Side-chain requirements for a nanobody against a lichenan-specific phosphotransferase IIA component

A helical surface that mixes exposed nonpolar side chains with carboxylates asks a binder to cover the former while compensating the latter for the water they lose. Such a site was examined here on the lichenan-specific phosphotransferase enzyme IIA component from Bacillota, with a nanobody as the binder. All structures and outcomes were computational predictions, and none was tested experimentally.

The target sequence was: MSIETISMQLIVNSGDAKSQAMEAIQSAKNGKIAEARAQIDKAGEYLTEAHRFQTEIIQEEADGNIKNMSVLLAHAQDHLMSAIMIIDIAKEFIDLYEKFFKNKEEGK

The starting nanobody was: QVQLQESGGGLVQAGGSLRLSCAASGSTVSTNRMTWYRQAPGKQREWVATMALSGSLYYASSVEGRFTLSRDNAKNTVYLQMNSLKPEDTAVYYCNLFEKGEGYWGQGTQVTVSS

Computed backbone of the complex, before any changes:
Amino acid sequence: MSIETISMQLIVNSGDAKSQAMEAIQSAKNGKIAEARAQIDKAGEYLTEAHRFQTEIIQEEADGNIKNMSVLLAHAQDHLMSAIMIIDIAKEFIDLYEKFFKNKEEGK
Amino acid sequence: QVQLQESGGGLVQAGGSLRLSCAASGSTVSTNRMTWYRQAPGKQREWVATMALSGSLYYASSVEGRFTLSRDNAKNTVYLQMNSLKPEDTAVYYCNLFEKGEGYWGQGTQVTVSS
Repeated sequence: MSIETISMQLIVNSGDAKSQAMEAIQSAKNGKIAEARAQIDKAGEYLTEAHRFQTEIIQEEADGNIKNMSVLLAHAQDHLMSAIMIIDIAKEFIDLYEKFFKNKEEGK
Repeated sequence: QVQLQESGGGLVQAGGSLRLSCAASGSTVSTNRMTWYRQAPGKQREWVATMALSGSLYYASSVEGRFTLSRDNAKNTVYLQMNSLKPEDTAVYYCNLFEKGEGYWGQGTQVTVSS
């Protein structure tokens, strides 16, 4: 698989993971905590697929097929890192909204 | 069960056009990532184009500007419009749907571009 193809797959899977994580935050904001957690699980599936392509990059580097870091490959790494971060942050927002709605239900 | 059916392949002269279709059942094209791949004889499967969940469109550099993705949600179908075809585009074209960590594949449709 070419470096271009692997890089684009990293970008697409990271983007889909971020999209699902952002939808999860919106669901939690609306009090739909179970739905938010299901959306985070779906984001995790896309992140897992992105990591598979990251493993392929590592293999290509080990095989000597990556001579220089291209702008496209660097951009793909940025997308992967941001997806990891956004999922972690989204989980914290879900926990926050869950506590908020529990306190509101209990009159706090 | 998810099933994909590609169609629209055929023999075409260089410079011509074809429109490939990928009809899905058992899942929805509008809520899942849809990807086209192709495989020429004796070569590895090559990524062609992707429609992401957001609706963003991505193309391999070899087809950018010549191929266009679109979707008809009512028909649960994704299309690949292929213009300015070259002999190098000759391959079996496969549609892929990614859902719940699994990739589902169609049987492919043959595209042959003669010079």

Residues were numbered sequentially along each chain, without an antibody numbering scheme. The target presented M8, V12 and Y46 among the acidic E4, D16, E45 and E49. Every replacement was made in the binder, on the best design so far, which changed only when a variant surpassed it.

G101A, in CDR3, was predicted to be a neutral change and was not kept. The glycine had hydrogen-bonded to the target's E45 through its backbone. Alanine could in principle do the same, but its contacts could not be modelled reliably.

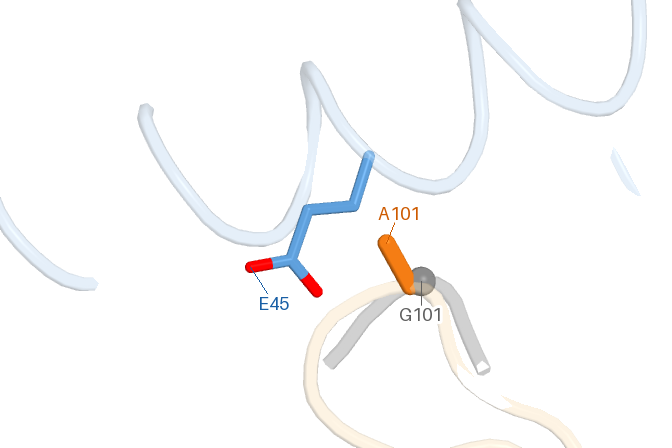
G101A beside the target's E45, with the old side chain in gray, the new one in orange and target residues in blue. Each close-up shows one of several predicted models, with close polar atoms joined by dashes; the text goes by what most predictions agree on, which may be fewer bonds.

The Y58L form, altered in CDR2, was predicted to grip the target less tightly. The tyrosine had lain against the target's M8 and V12. The variant's placement was uncertain, but leucine probably covered this nonpolar patch less well than a broad ring.

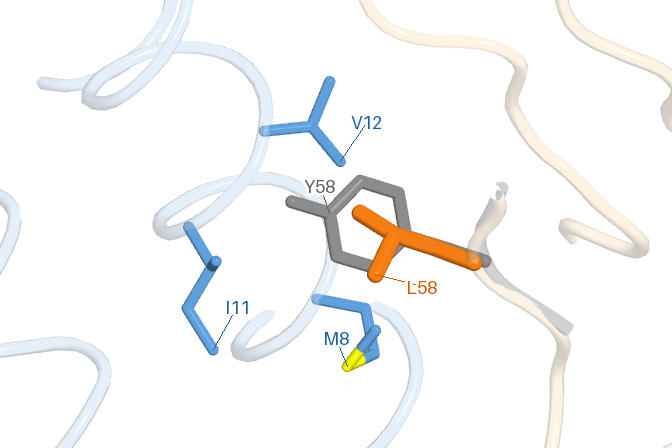
Y58L with the target's M8, I11 and V12.

R33T, in CDR1, gave looser predicted binding than the best design so far. The arginine had rested on the target's V12, hydrogen-bonded to N13 and formed a salt bridge with D16. No dependable pose emerged, though threonine was presumably too short to span these partners.

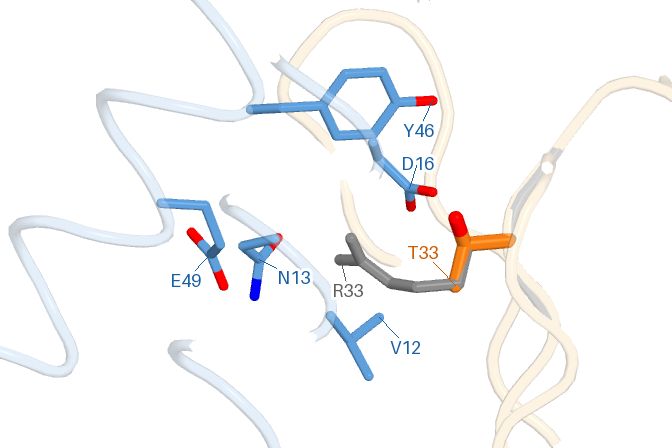
R33T, overlaid on the earlier pose, with the target's V12, N13, D16, Y46 and E49.

S54N, in CDR2, was a predicted improvement and was carried forward. Serine had grazed the target's D16, whereas asparagine grazed S19. Such marginal contacts did not explain the gain.

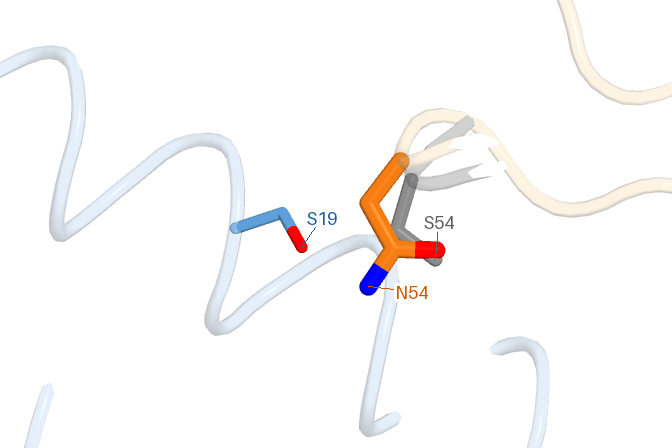
S54N beside the target's S19.

The G103R form, altered in CDR3, was expected to hold the target less tightly. The glycine had made no lasting contact, and the arginine could not be placed with confidence, so the cause remained unclear.

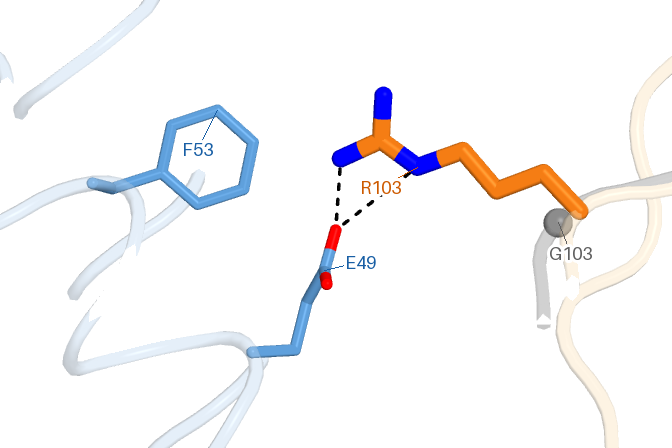
G103R with the target's E49 and F53.

L53Y, in CDR2, loosened predicted binding relative to the best design so far. The leucine had nestled against the target's D16, Q20 and Y46, with a backbone hydrogen bond to D16. The larger, more rigid tyrosine may have fitted poorly there, although its position was unresolved.

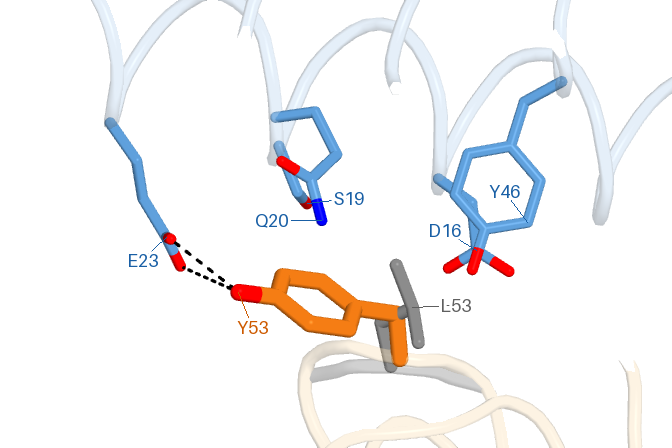
L53Y with the target's D16, S19, Q20, E23 and Y46.

R33G was a large predicted setback. The arginine had by then also lain against the target's Y46, besides engaging V12, N13 and D16. The variant had no reliable pose, but glycine could supply none of these side-chain interactions.

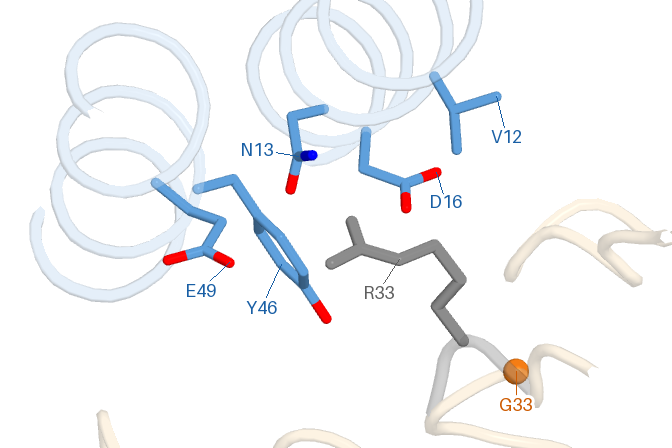
R33G, overlaid on the earlier pose, with the target's V12, N13, D16, Y46 and E49.

The form combining T31S and R33E in CDR1 with G101K in CDR3 was predicted to grip far less tightly. Previously, T31 had brushed the target's K42, R33 had paired with D16, and G101 had bonded to E45. The new arrangement was uncertain. Glutamate facing the target's D16 would plausibly be repelled, but no single replacement could be blamed.

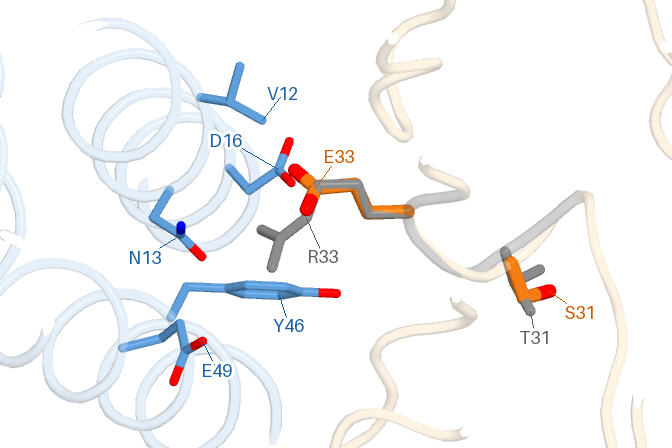
R33E and T31S, overlaid on the earlier pose, with the target's V12, N13, D16, Y46 and E49.

R33Q, together with A52S and the reversion N54S in CDR2, produced tighter predicted binding, and all three were carried forward. Glutamine kept the contacts with the target's V12 and N13 and exchanged the D16 salt bridge for a hydrogen bond. The binder's S52 lightly touched V12 as well as the D16 that alanine had brushed, and its S54 skimmed D16 and S19. The salt bridge thus appeared dispensable, though this variant could not apportion the gain.

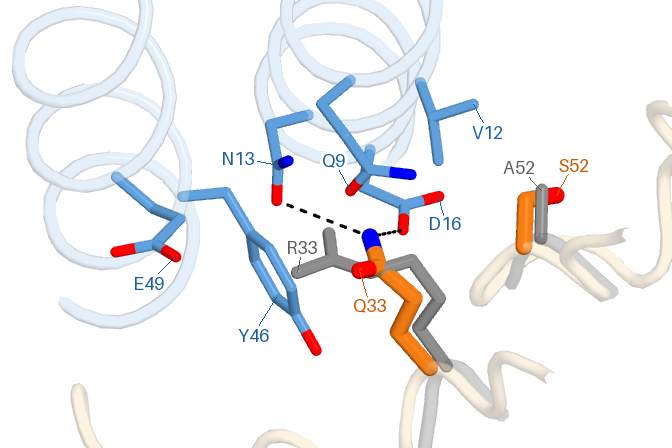
R33Q and A52S with the target's Q9, V12, N13, D16, Y46 and E49.

S54N, made again in this new background, was a predicted improvement and was retained. Both residues only skimmed the target's D16 and S19, so contacts again offered no explanation. The result did suggest that the preceding variant had gained despite its return to serine.

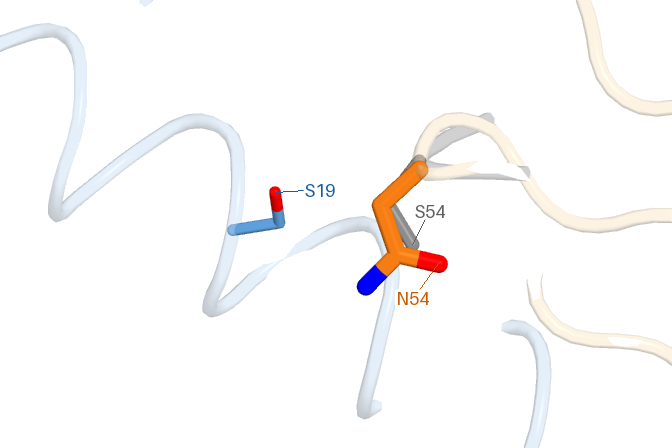
S54N in the new background, beside the target's S19.

The F98K form, altered in CDR3, was modelled as gripping less tightly. Phenylalanine had lain against the target's Y46 and E49. Lysine formed a salt bridge with E49 but gave up that packing, and the binder's framework Q44 lost a hydrogen bond to the backbone of the target's M1. The ion pair apparently did not repay the lost aromatic surface.

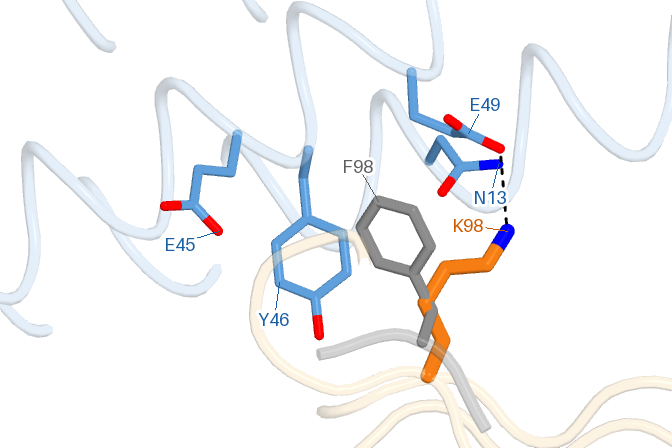
F98K with the target's N13, E45, Y46 and E49.

G101R gave far looser predicted binding than the best design so far. Glycine had by then only brushed the target's E45. Arginine lay against E45 but also approached the target's R52, suggesting charge repulsion. This was consistent with the tolerance of small, neutral alanine and with the poor showing of the variant containing G101K.

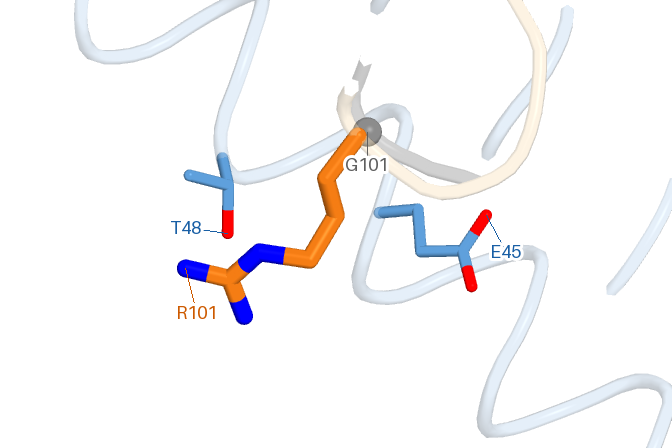
G101R with the target's E45 and T48.

The reversion Q33R was a large predicted setback. Glutamine had hydrogen-bonded to the target's N13 and D16 and rested on Y46. Arginine kept the N13 and Y46 contacts, added V12 and restored the D16 salt bridge, so the contacts alone did not account for the loss. Confining a bulky, charged group may have cost more than the ion pair returned. Tested alone, the reversion showed that glutamine mattered in this background.

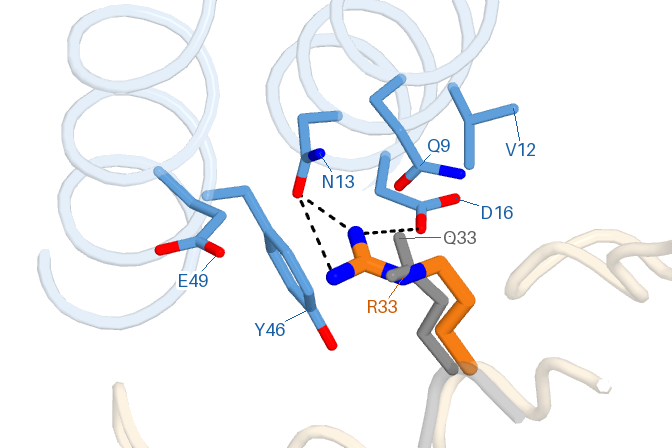
Q33R with the target's Q9, V12, N13, D16, Y46 and E49.

The Y58L form of the current design was predicted to grip far less tightly. Where tyrosine had packed against the target's M8 and V12, leucine scarcely reached them, supporting the earlier inference that nonpolar character alone was insufficient.

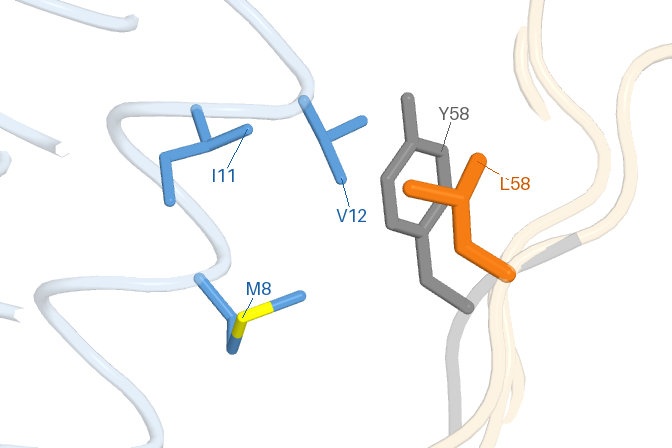
Y58L in the later background, with the target's M8, I11 and V12.

Y58F gave predicted binding about equivalent to that of the best design so far, and tyrosine was kept. Phenylalanine preserved the packing on the target's M8 and V12, implying that the ring mattered and the hydroxyl contributed little.

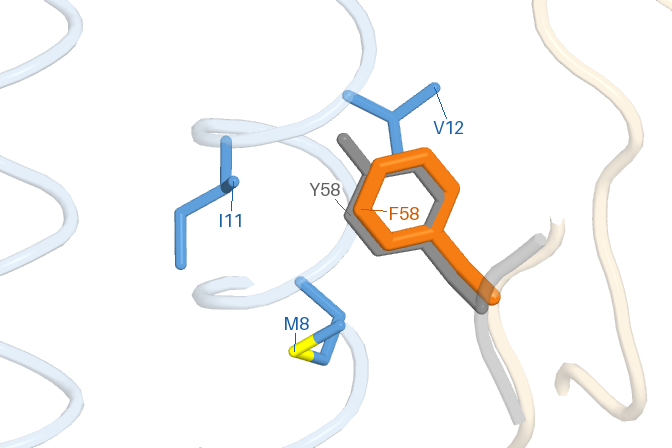
Y58F with the target's M8, I11 and V12.

L53G was a predicted setback. Glycine kept the backbone hydrogen bond to the target's D16 but lost leucine's packing on D16, Q20 and Y46. The binder's N54 gained a backbone hydrogen bond to D16, while its Q44 lost the bond to the target's M1. Taken with L53Y, this suggested a space best filled by a medium-sized side chain.

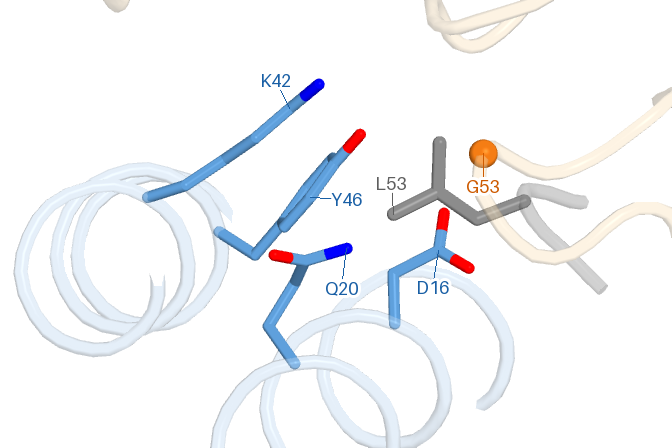
L53G with the target's D16, Q20, K42 and Y46.

The G103R form of the current design was predicted to grip more tightly and was adopted. Where glycine had made no steady contact, arginine formed a salt bridge with the target's E49, and unlike F98K it left the binder's F98 in place. The same replacement had been unfavorable earlier, so its benefit seemed to depend on the intervening changes at binder positions 33 and 52.

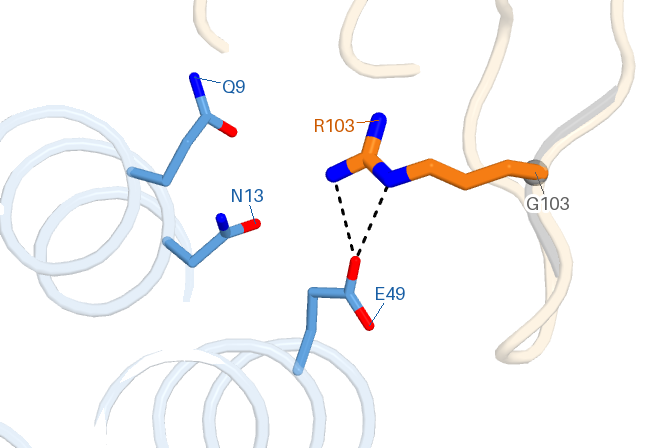
G103R in the later background, with the target's Q9, N13 and E49.

This variant was the best overall, differing from the start by R33Q, A52S, S54N and G103R. Its predicted binding was far better than the starting nanobody's, although the modelled interface was only moderately confident.

The final sequence was: QVQLQESGGGLVQAGGSLRLSCAASGSTVSTNQMTWYRQAPGKQREWVATMSLNGSLYYASSVEGRFTLSRDNAKNTVYLQMNSLKPEDTAVYYCNLFEKGERYWGQGTQVTVSS

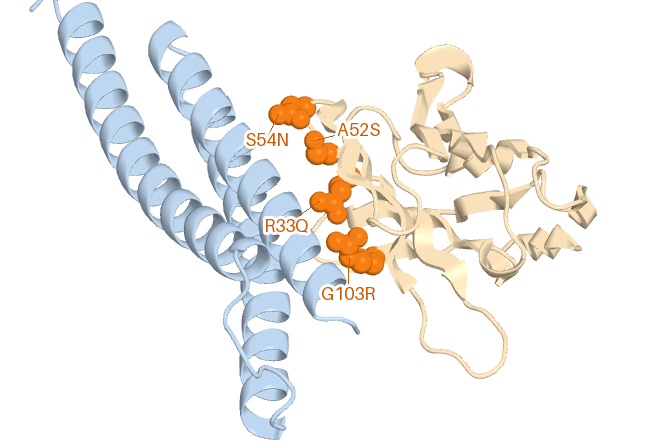
The final complex, with the target in pale blue, the binder in pale orange and side chains that differ from the start as orange spheres.

Overall, the predictions favored a binder that covered the target's nonpolar surface and met its acids selectively. They favored an aromatic ring at binder position 58 over the target's M8 and V12, leucine at 53 against D16, Q20 and Y46, and phenylalanine at 98 on Y46 and E49. At 33, they preferred glutamine, long enough to hydrogen-bond to the target's N13 and D16 without carrying a charge. Asparagine was favored at 54 for unclear reasons, while serine at 52 was never tested alone. Arginine at 103 helped by reaching the target's E49, but only in the later background. The binder's T31, Q44, W47, T50 and S61 also contributed modelled contacts, although none was varied individually.

The predictions disfavored short side chains at binder position 33, loss of the ring at 58 or 98, a much larger or smaller residue at 53, and a long cationic residue at 101, near the target's R52. Despite the acidity of the site, a salt bridge was not in itself enough to improve predicted binding.